The target was a GIY-YIG domain-containing protein from Bacteroidota, possibly a single domain of the full protein.

Target sequence: MFDELEKYKENGHFFFQKGDNLKNVSKNVPDKPGVYYFLRLRKGKIDLVYIGKSGTMMQNGLFRNQLLKNRLNNKQGGMKRQFFLDLKLADEEIDAVDIYWFVTHNEQHHDLPAFVEGILLQRYFEMYGELPEWNSGF

The binder was a 118-residue nanobody, numbered sequentially rather than by an antibody scheme.

Starting sequence: QVQLQESGGGLVQAGGSLRLSCAGSGRLSPGMRLAWFRQAPGKEREFVSSIGNDGTSTVYRDSVKGRFTIARDNAANAVYLQMNSLKPEDTAVYYCAAFDLSSLQNYWGQGTQVTVSS

A model of the two together, with the target as the first chain:
């Protein structure tokens, strides 16, 4: 389903657990345009619960605003992402969140983050008839 | 399809060590997310440890931190759980799990029994 991500060789992941500082565990994320997704590691399974992007291309062909590192440390659900994750871990008794990121626009690839995110969300919708649990809309 | 087989369980005295192995009959792709879970009698299955596809990022349940070490060997198509300083509370059936990102499915092994006597 997410075979489209295999071509992006500039990628990585990090875990977030109770007591973690999000800026610290995400320190190696590059500030480049791309997509990311969250896996929820909880009790009896692993779920994909969120798909996101970072990097908006302007009319002049340049990216503005937050890229991957800064976007991951910004907001989700109307609050700082640190607090959002802290609440989710407590509310849902989550053992860890595994966050994967992929640079989609660099010297090797020129794929717009919004387009790649749209492909991932479309594939998820085709499989489940809904968006990932933590996505509020598309 | 991925089939998973755990091994290395057994009976051990408290304070002892065991090394669990999980072998895949199909190739464990780089896109698969690997984890160990366990289930004690009368309890729900619980997370134990997970390892990233590059073999460097790891996460552990608090009660096993410092005692258990997860490792991934892509050449051997296997994942391991080194369990040291075992306690009676670690007694459970241990399951290897793989989450396949292409199918969004969890695959489970049959489980291997670990029994820690005092």
């Amino acid at each position: 389903m997410f075979d489209e991500l295999e071509k992006y060789k500039e990628n990585g992941h990090f875990f977030f657990q109770k007591g973690d500082n999000l800026k610290n565990v995400s320190k190696n994320v590059p500030d480049k345009p791309g997509v990311y997704y969250f896996l929820r590691l909880r009790k009896g399974k692993i779920d994909l619960v969120y798909i996101g992007k970072s990097g908006t291309m302007m009319q002049n062909g340049l990216f503005r605003n937050q890229l991957l590192k800064n976007r991951l440390n910004n907001k989700q659900g109307g609050m700082k992402r640190q607090f959002f994750l802290d609440l989710k871990l407590a509310d849902e008794e989550i053992d860890a969140v595994d966050i994967y990121w992929f640079v989609t626009h660099n010297e090797q690839h020129h794929d717009l983050p919004a387009f790649v995110e749209g492909i991932l969300l479309q594939r998820y919708f085709e499989m489940y008839g809904e968006l990932p649990e933590w996505n509020s809309g598309f | 399809q991925v089939q998973l087989q755990e091994s290395g369980g057994g009976l051990v005295q408290a304070g002892g060590s065991l090394r669990l192995s999980c072998a895949g009959s199909g190739r464990l792709s780089p896109g698969m997310r690997l984890a160990w879970f366990r289930q004690a009698p009368g309890k729900e299955r619980e997370f134990v440890s997970s390892i990233g596809n590059d073999g460097t990022s790891t996460v552990y349940r608090d009660s096993v931190k410092g005692r258990f070490t997860i490792a991934r060997d892509n050449a051997a198509n296997a994942v391991y759980l080194q369990m040291n300083s075992l306690k009676p509370e670690d007694t459970a059936v241990y399951y290897c799990a793989a989450f396949d990102l292409s199918s969004l499915q969890n695959y489970w092994g049959q489980g291997t029994q670990v029994t820690v006597s005092s």

The site centered on target strands carrying H13, F15, Y37, L39, L41, I46 and Y100, bordered by the N-terminus, the K43–G44 loop and a helix bearing Y124, M127 and Y128. The nanobody covered it with its CDR loops and part of its framework. All structures and binding effects described here were computed, not measured. Each mutant was built on, and compared with, the best design so far, called the parent sequence.

The first mutant, L101F with S102P and S103A in CDR3, ranked far worse. L101 had rested on target F2 and Y37, S102 had made a backbone hydrogen bond with target M1, and S103 was peripheral. No reliable pose emerged, perhaps because proline constrained the backbone or phenylalanine fitted poorly.

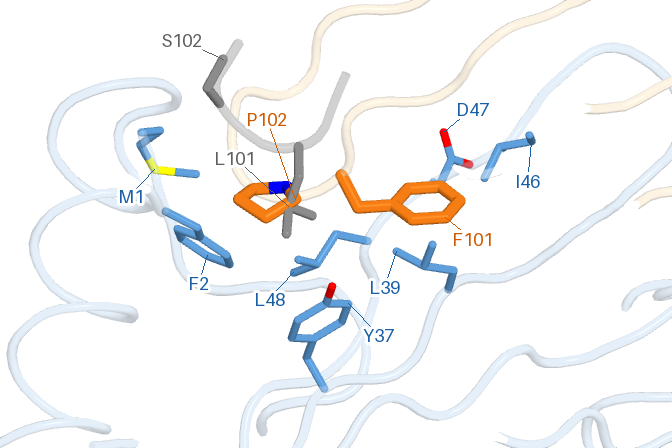
L101F and S102P laid onto the parent's pose near target M1, F2 and Y37, with old side chains gray, new ones orange and target residues blue. Dashes in these pictures mark polar contacts in a single prediction; the description keeps to bonds found in a majority of the models.

With I51S and T58D in CDR2, the nanobody was much less likely to bind, by the model. Both original residues had only grazed target F15, so their contacts did not explain why the mutant could not be placed with confidence.

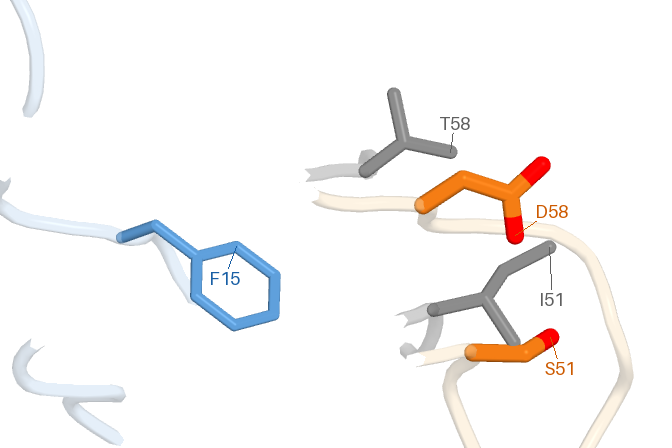
T58D and I51S near target F15.

N53T in CDR2 plus S103Y was expected to give a far weaker binder. N53 had lain at the edge of target H13 and Y100, and S103 near target M1, M127 and Y128. The pose became uncertain; tyrosine may have been too bulky there.

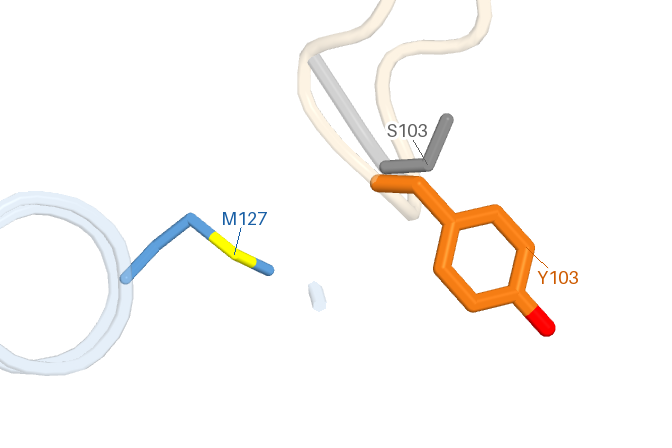
S103Y beside target M127.

The CDR2 pair S57L and T58G also ranked far worse. S57 had sat against target H13 and F15, while T58 contributed little contact. With no dependable pose, crowding by leucine and loosening by glycine remained only possibilities.

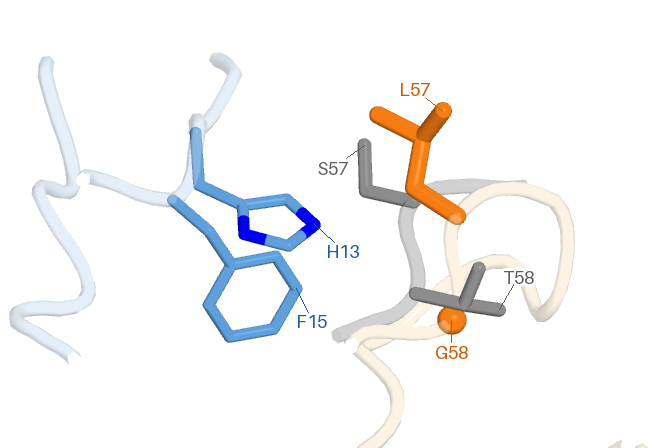
S57L and T58G laid onto the parent's pose beside target H13 and F15.

F99E and L101I in CDR3 made binding much less likely, by the model, and left no convincing complex. F99 had covered target L39, I46 and D47. Glutamate would put a negative charge against two hydrophobic side chains and an acid, a plausible cause, though the branched isoleucine may also have disturbed packing on target F2 and Y37.

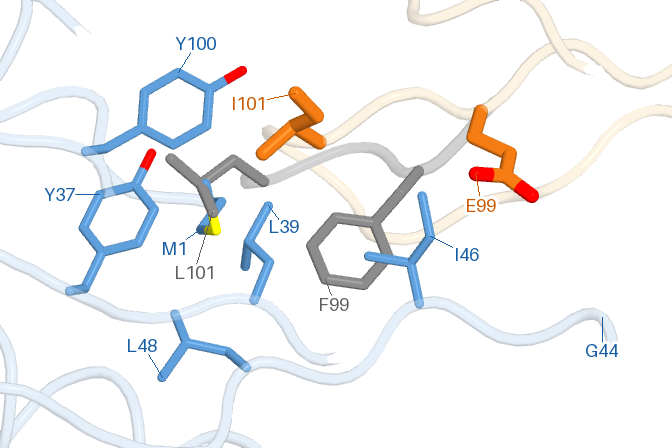
L101I and F99E near target Y37, L39 and I46.

M32Y in CDR1 with S102R was expected to make a far stronger binder, and this mutant became the parent sequence. R102 kept the backbone bond to target M1, lay against D3 and formed salt bridges with D3 and E6, a natural match for this acidic stretch. In the framework, F37 gained packing on target I46, and F47 a backbone bond with target K43. Neither residue at 32 touched the target consistently, although an indirect benefit from tyrosine could not be excluded.

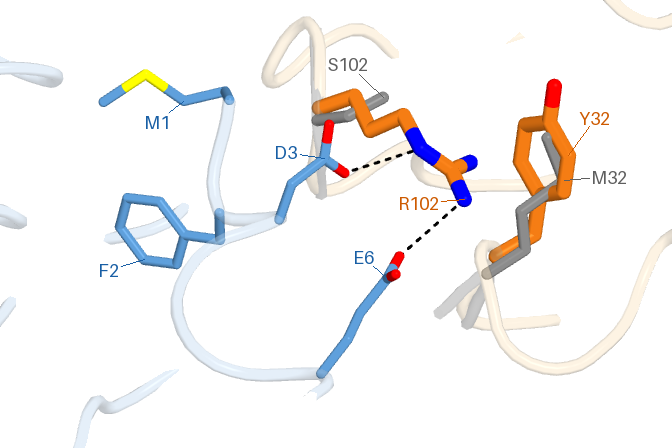
S102R and M32Y near target M1, D3 and E6.

The mutant carrying G31I in CDR1, T58S and S103T ranked better and was carried forward. Isoleucine packed on target D3, where glycine had made no lasting contact, while S58 and T103 stayed marginal. Binder L101 also reached D3, and S57 hydrogen-bonded to target H13. R102 lost its salt bridges and its bond to M1, so these were apparently dispensable, perhaps offset by the added packing.

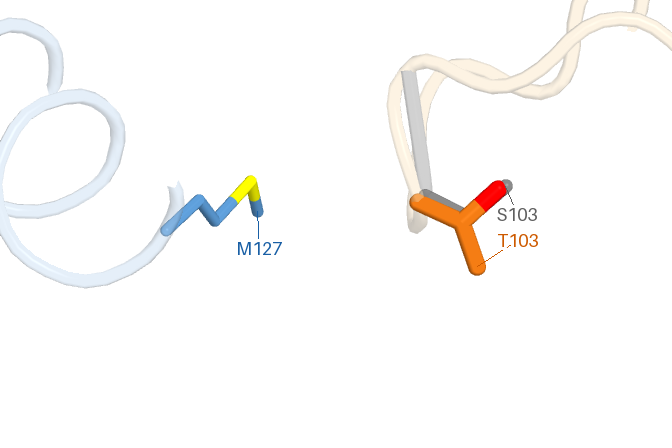
S103T beside target M127.

P30F in CDR1, with S50T and G52L in CDR2, ranked far worse. Each new residue made more contact: F30 with target E6, T50 with L41 as well as F15, and L52 with H13 and F15. However, binder I31 left target D3, S57 lost its bond to H13, and V59 left A96. The added bulk may have displaced better contacts.

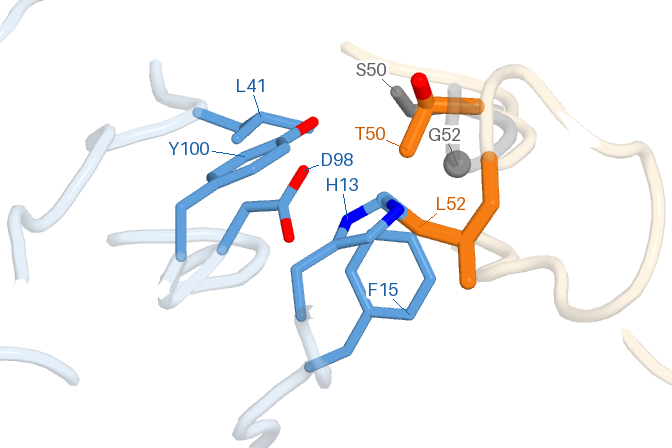
G52L and S50T near target H13, F15 and L41.

A weaker binder was expected from R33L in CDR1 with N53T. In the parent sequence, R33 hydrogen-bonded to target Y37 and Y100, paired with E6 and packed on L39. Leucine instead touched target F15, L41 and I46, and T53 remained peripheral. Binder I31 again left target D3, and framework contacts with G44 and K45 thinned. Hydrophobic packing at 33 probably could not replace the polar interactions.

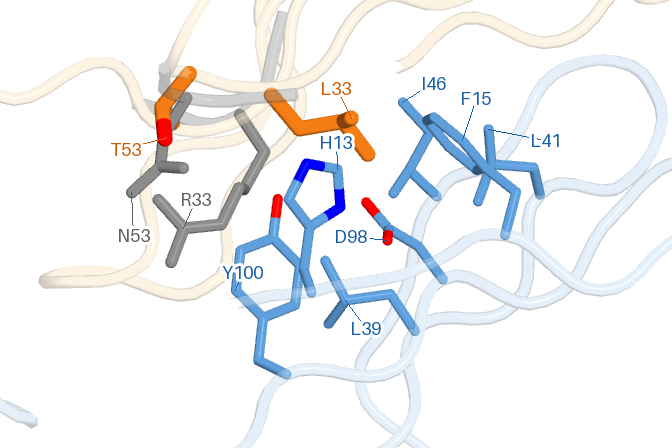
R33L and N53T near target F15, L41, I46 and Y100.

S57D, L101F and Q105L together were much less likely to bind, by the model. S57 had bonded to target H13, L101 had fitted against F2, D3 and Y37, and Q105 in CDR3 had just brushed Y128. As before with phenylalanine at 101, no trustworthy pose resulted, but that change was never tested alone.

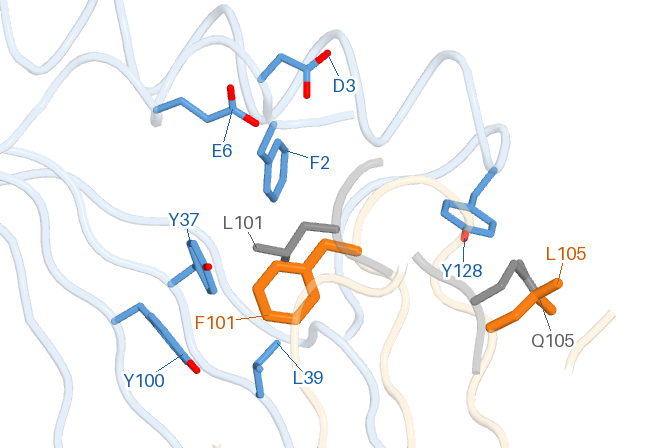
L101F and Q105L near target F2, Y37 and Y128.

Combining I31K, S58F and R102L gave a far worse ranking. K31 traded packing on target D3 for a salt bridge with E6, L102 still lay on D3, and F58 hardly met F15. Binder R33 gained a salt bridge with target D98 but lost its bond to Y37, while S57 lost its bond to H13 and L101 left D3. The new charge pairs apparently did not compensate.

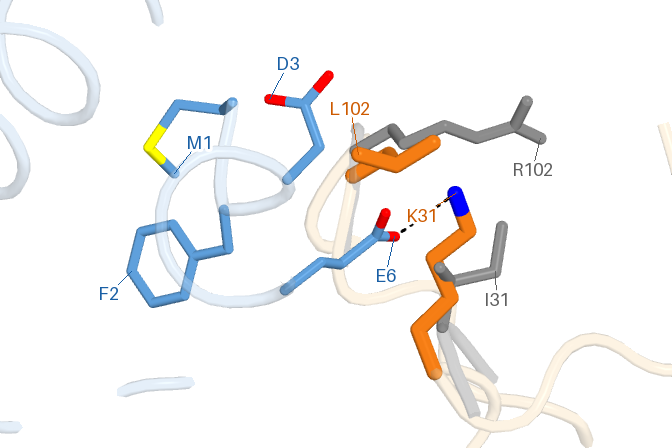
R102L and I31K near target D3 and E6.

R102Q, Q105V and N106Y, all in CDR3, were expected to weaken binding greatly, and the pose was unresolved. Glutamine removed the positive charge beside target D3, and valine replaced a peripheral residue. Tyrosine replaced an asparagine that had packed on target K45 and I46 and bonded to the I46 backbone, where a large ring may not have suited.

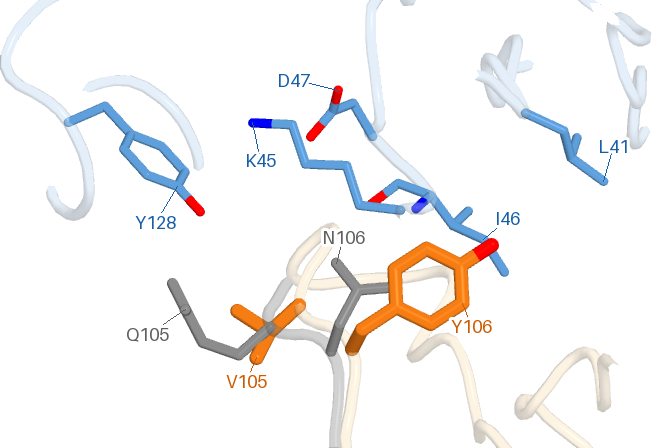
N106Y and Q105V laid onto the parent's pose near target K45, I46 and Y128.

R33K, G52S and L101H made the nanobody more likely to bind, by the model, and gave the new parent sequence. K33 gave up arginine's bonds to target E6, Y37 and Y100, but stayed on L39 and paired with D98. H101 packed on target F2, Y37 and Y100, hydrogen-bonded to Y37 and made a backbone bond with F2. Its polar ring plausibly took over part of arginine's role among the tyrosines.

S52 stayed marginal, but neighboring N53 engaged target H13 through packing and a backbone hydrogen bond, and R102 regained its bond to target M1. The design improved despite losing the contacts of binder I31 with target D3, S57 with H13, and R61 with D95.

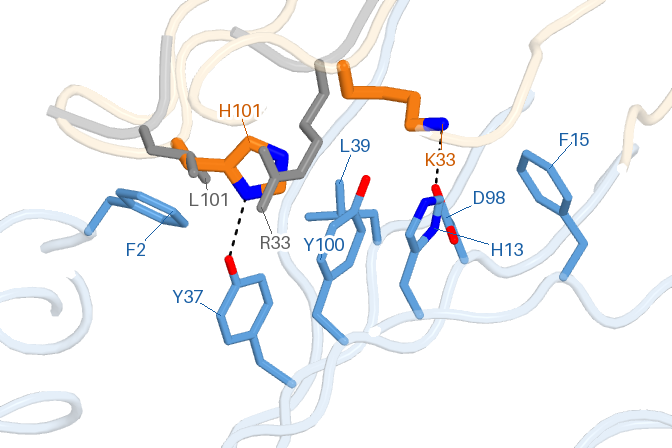
R33K and L101H near target F2, Y37, L39, D98 and Y100.

S58G with N106L ranked about the same, so the parent sequence was retained. G58 was as peripheral as serine. L106 kept the packing on target I46 without the hydrogen bond, suggesting that this bond was not essential. Binder K33 moved from target L39 to L41, and some framework packing on G44 and K45 disappeared.

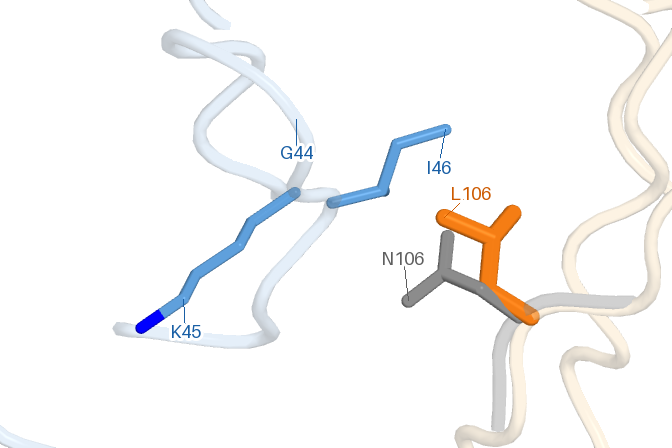
N106L beside target G44, K45 and I46.

The S57Q and N106W mutant was expected to be a far weaker binder. Q57, unlike the serine, packed on target F15 and bonded to its backbone. W106 covered target K45 and I46 but lost the backbone bond, and framework W108 left target G44. Since leucine had been tolerated without that bond, tryptophan's bulk was a likelier culprit, though S57Q could have contributed.

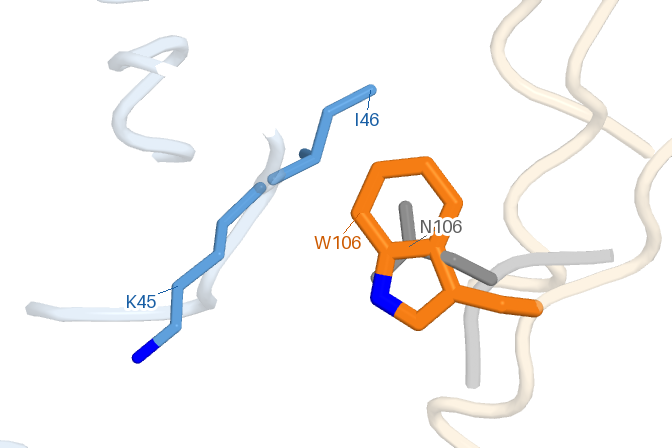
N106W against target K45 and I46.

By the model, S50V, S58P and F99N left binding much less likely, with no credible pose. S50 had rested on target F15, S58 had scarcely touched it, and F99 had covered L39 and I46. Asparagine would cover that hydrophobic patch poorly, and proline may have strained CDR2.

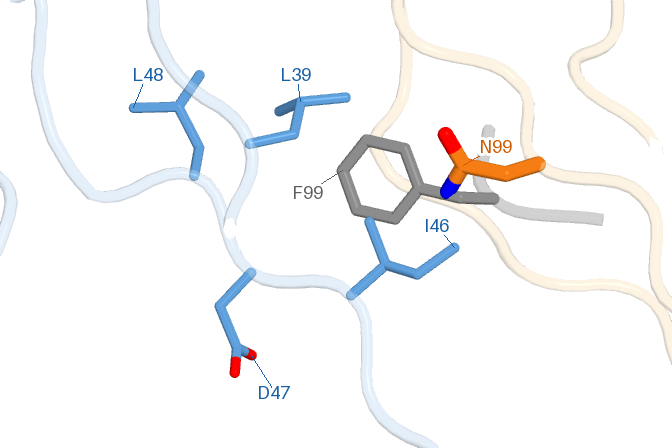
F99N near target L39 and I46.

N53T, F99H and H101Y ranked far worse, and the pose shifted. T53 preserved the contacts with target H13. H99 kept target L39 but left I46 for Y37 and Y100, hydrogen-bonding to Y37. Y101 packed on target Y100 and F102, losing histidine's bonds to F2 and Y37. Binder K33 left target L39, and framework F37 left K43 and K45. The new rings seemed to favor a different, poorer seating.

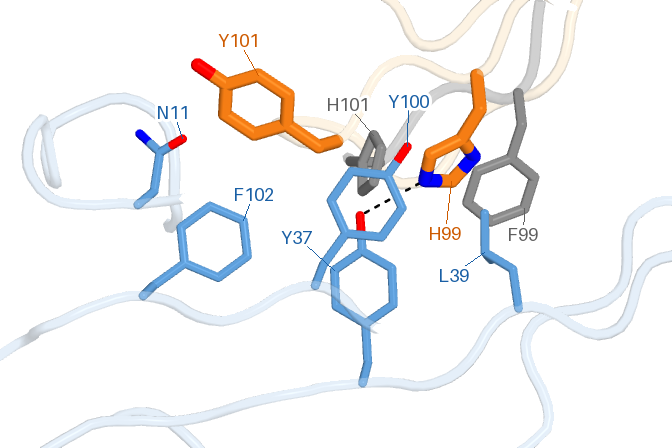
H101Y and F99H near target Y37, L39, Y100 and F102, with the old binder laid onto the new pose.

The best design overall carried G31I, M32Y, R33K, G52S, T58S, L101H, S102R and S103T. It ranked far better than the start, with a confidently predicted interface.

Final sequence: QVQLQESGGGLVQAGGSLRLSCAGSGRLSPIYKLAWFRQAPGKEREFVSSISNDGTSSVYRDSVKGRFTIARDNAANAVYLQMNSLKPEDTAVYYCAAFDHRTLQNYWGQGTQVTVSS

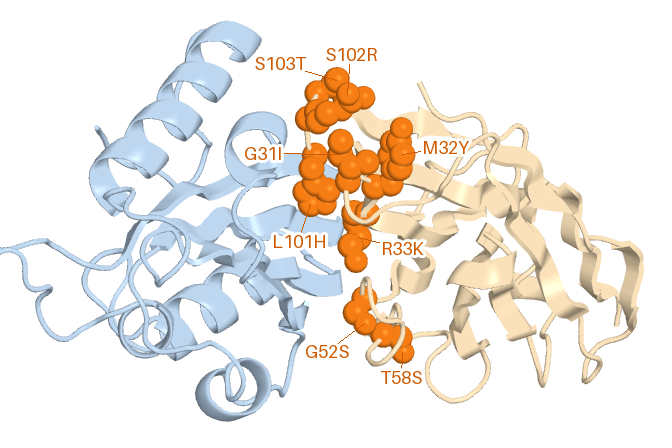
The final complex, with the target pale blue, the binder pale orange and side chains that differ from the start as orange spheres.

Because changes always came in groups, individual preferences remained inferences. The predictions favored phenylalanine at binder position 99 over target L39 and I46, a positive side chain at 33 within reach of a target acid, histidine at 101 among target F2, Y37 and Y100, and arginine at 102 beside target D3. They favored small residues at binder 50, 52 and 57 facing target H13 and F15, and a medium-sized one at 106 against target I46. Binder L104 on the Y124–Y128 helix, V59 and Y60 near target Q17, and framework F37, R45, F47 and W108 around target L41–I46 also carried the interface, but were never varied. The predictions argued against polar replacements at 99, phenylalanine or tyrosine at 101, large rings at 106, new prolines at 58 or 102, and added bulk that gained contacts at the cost of existing ones.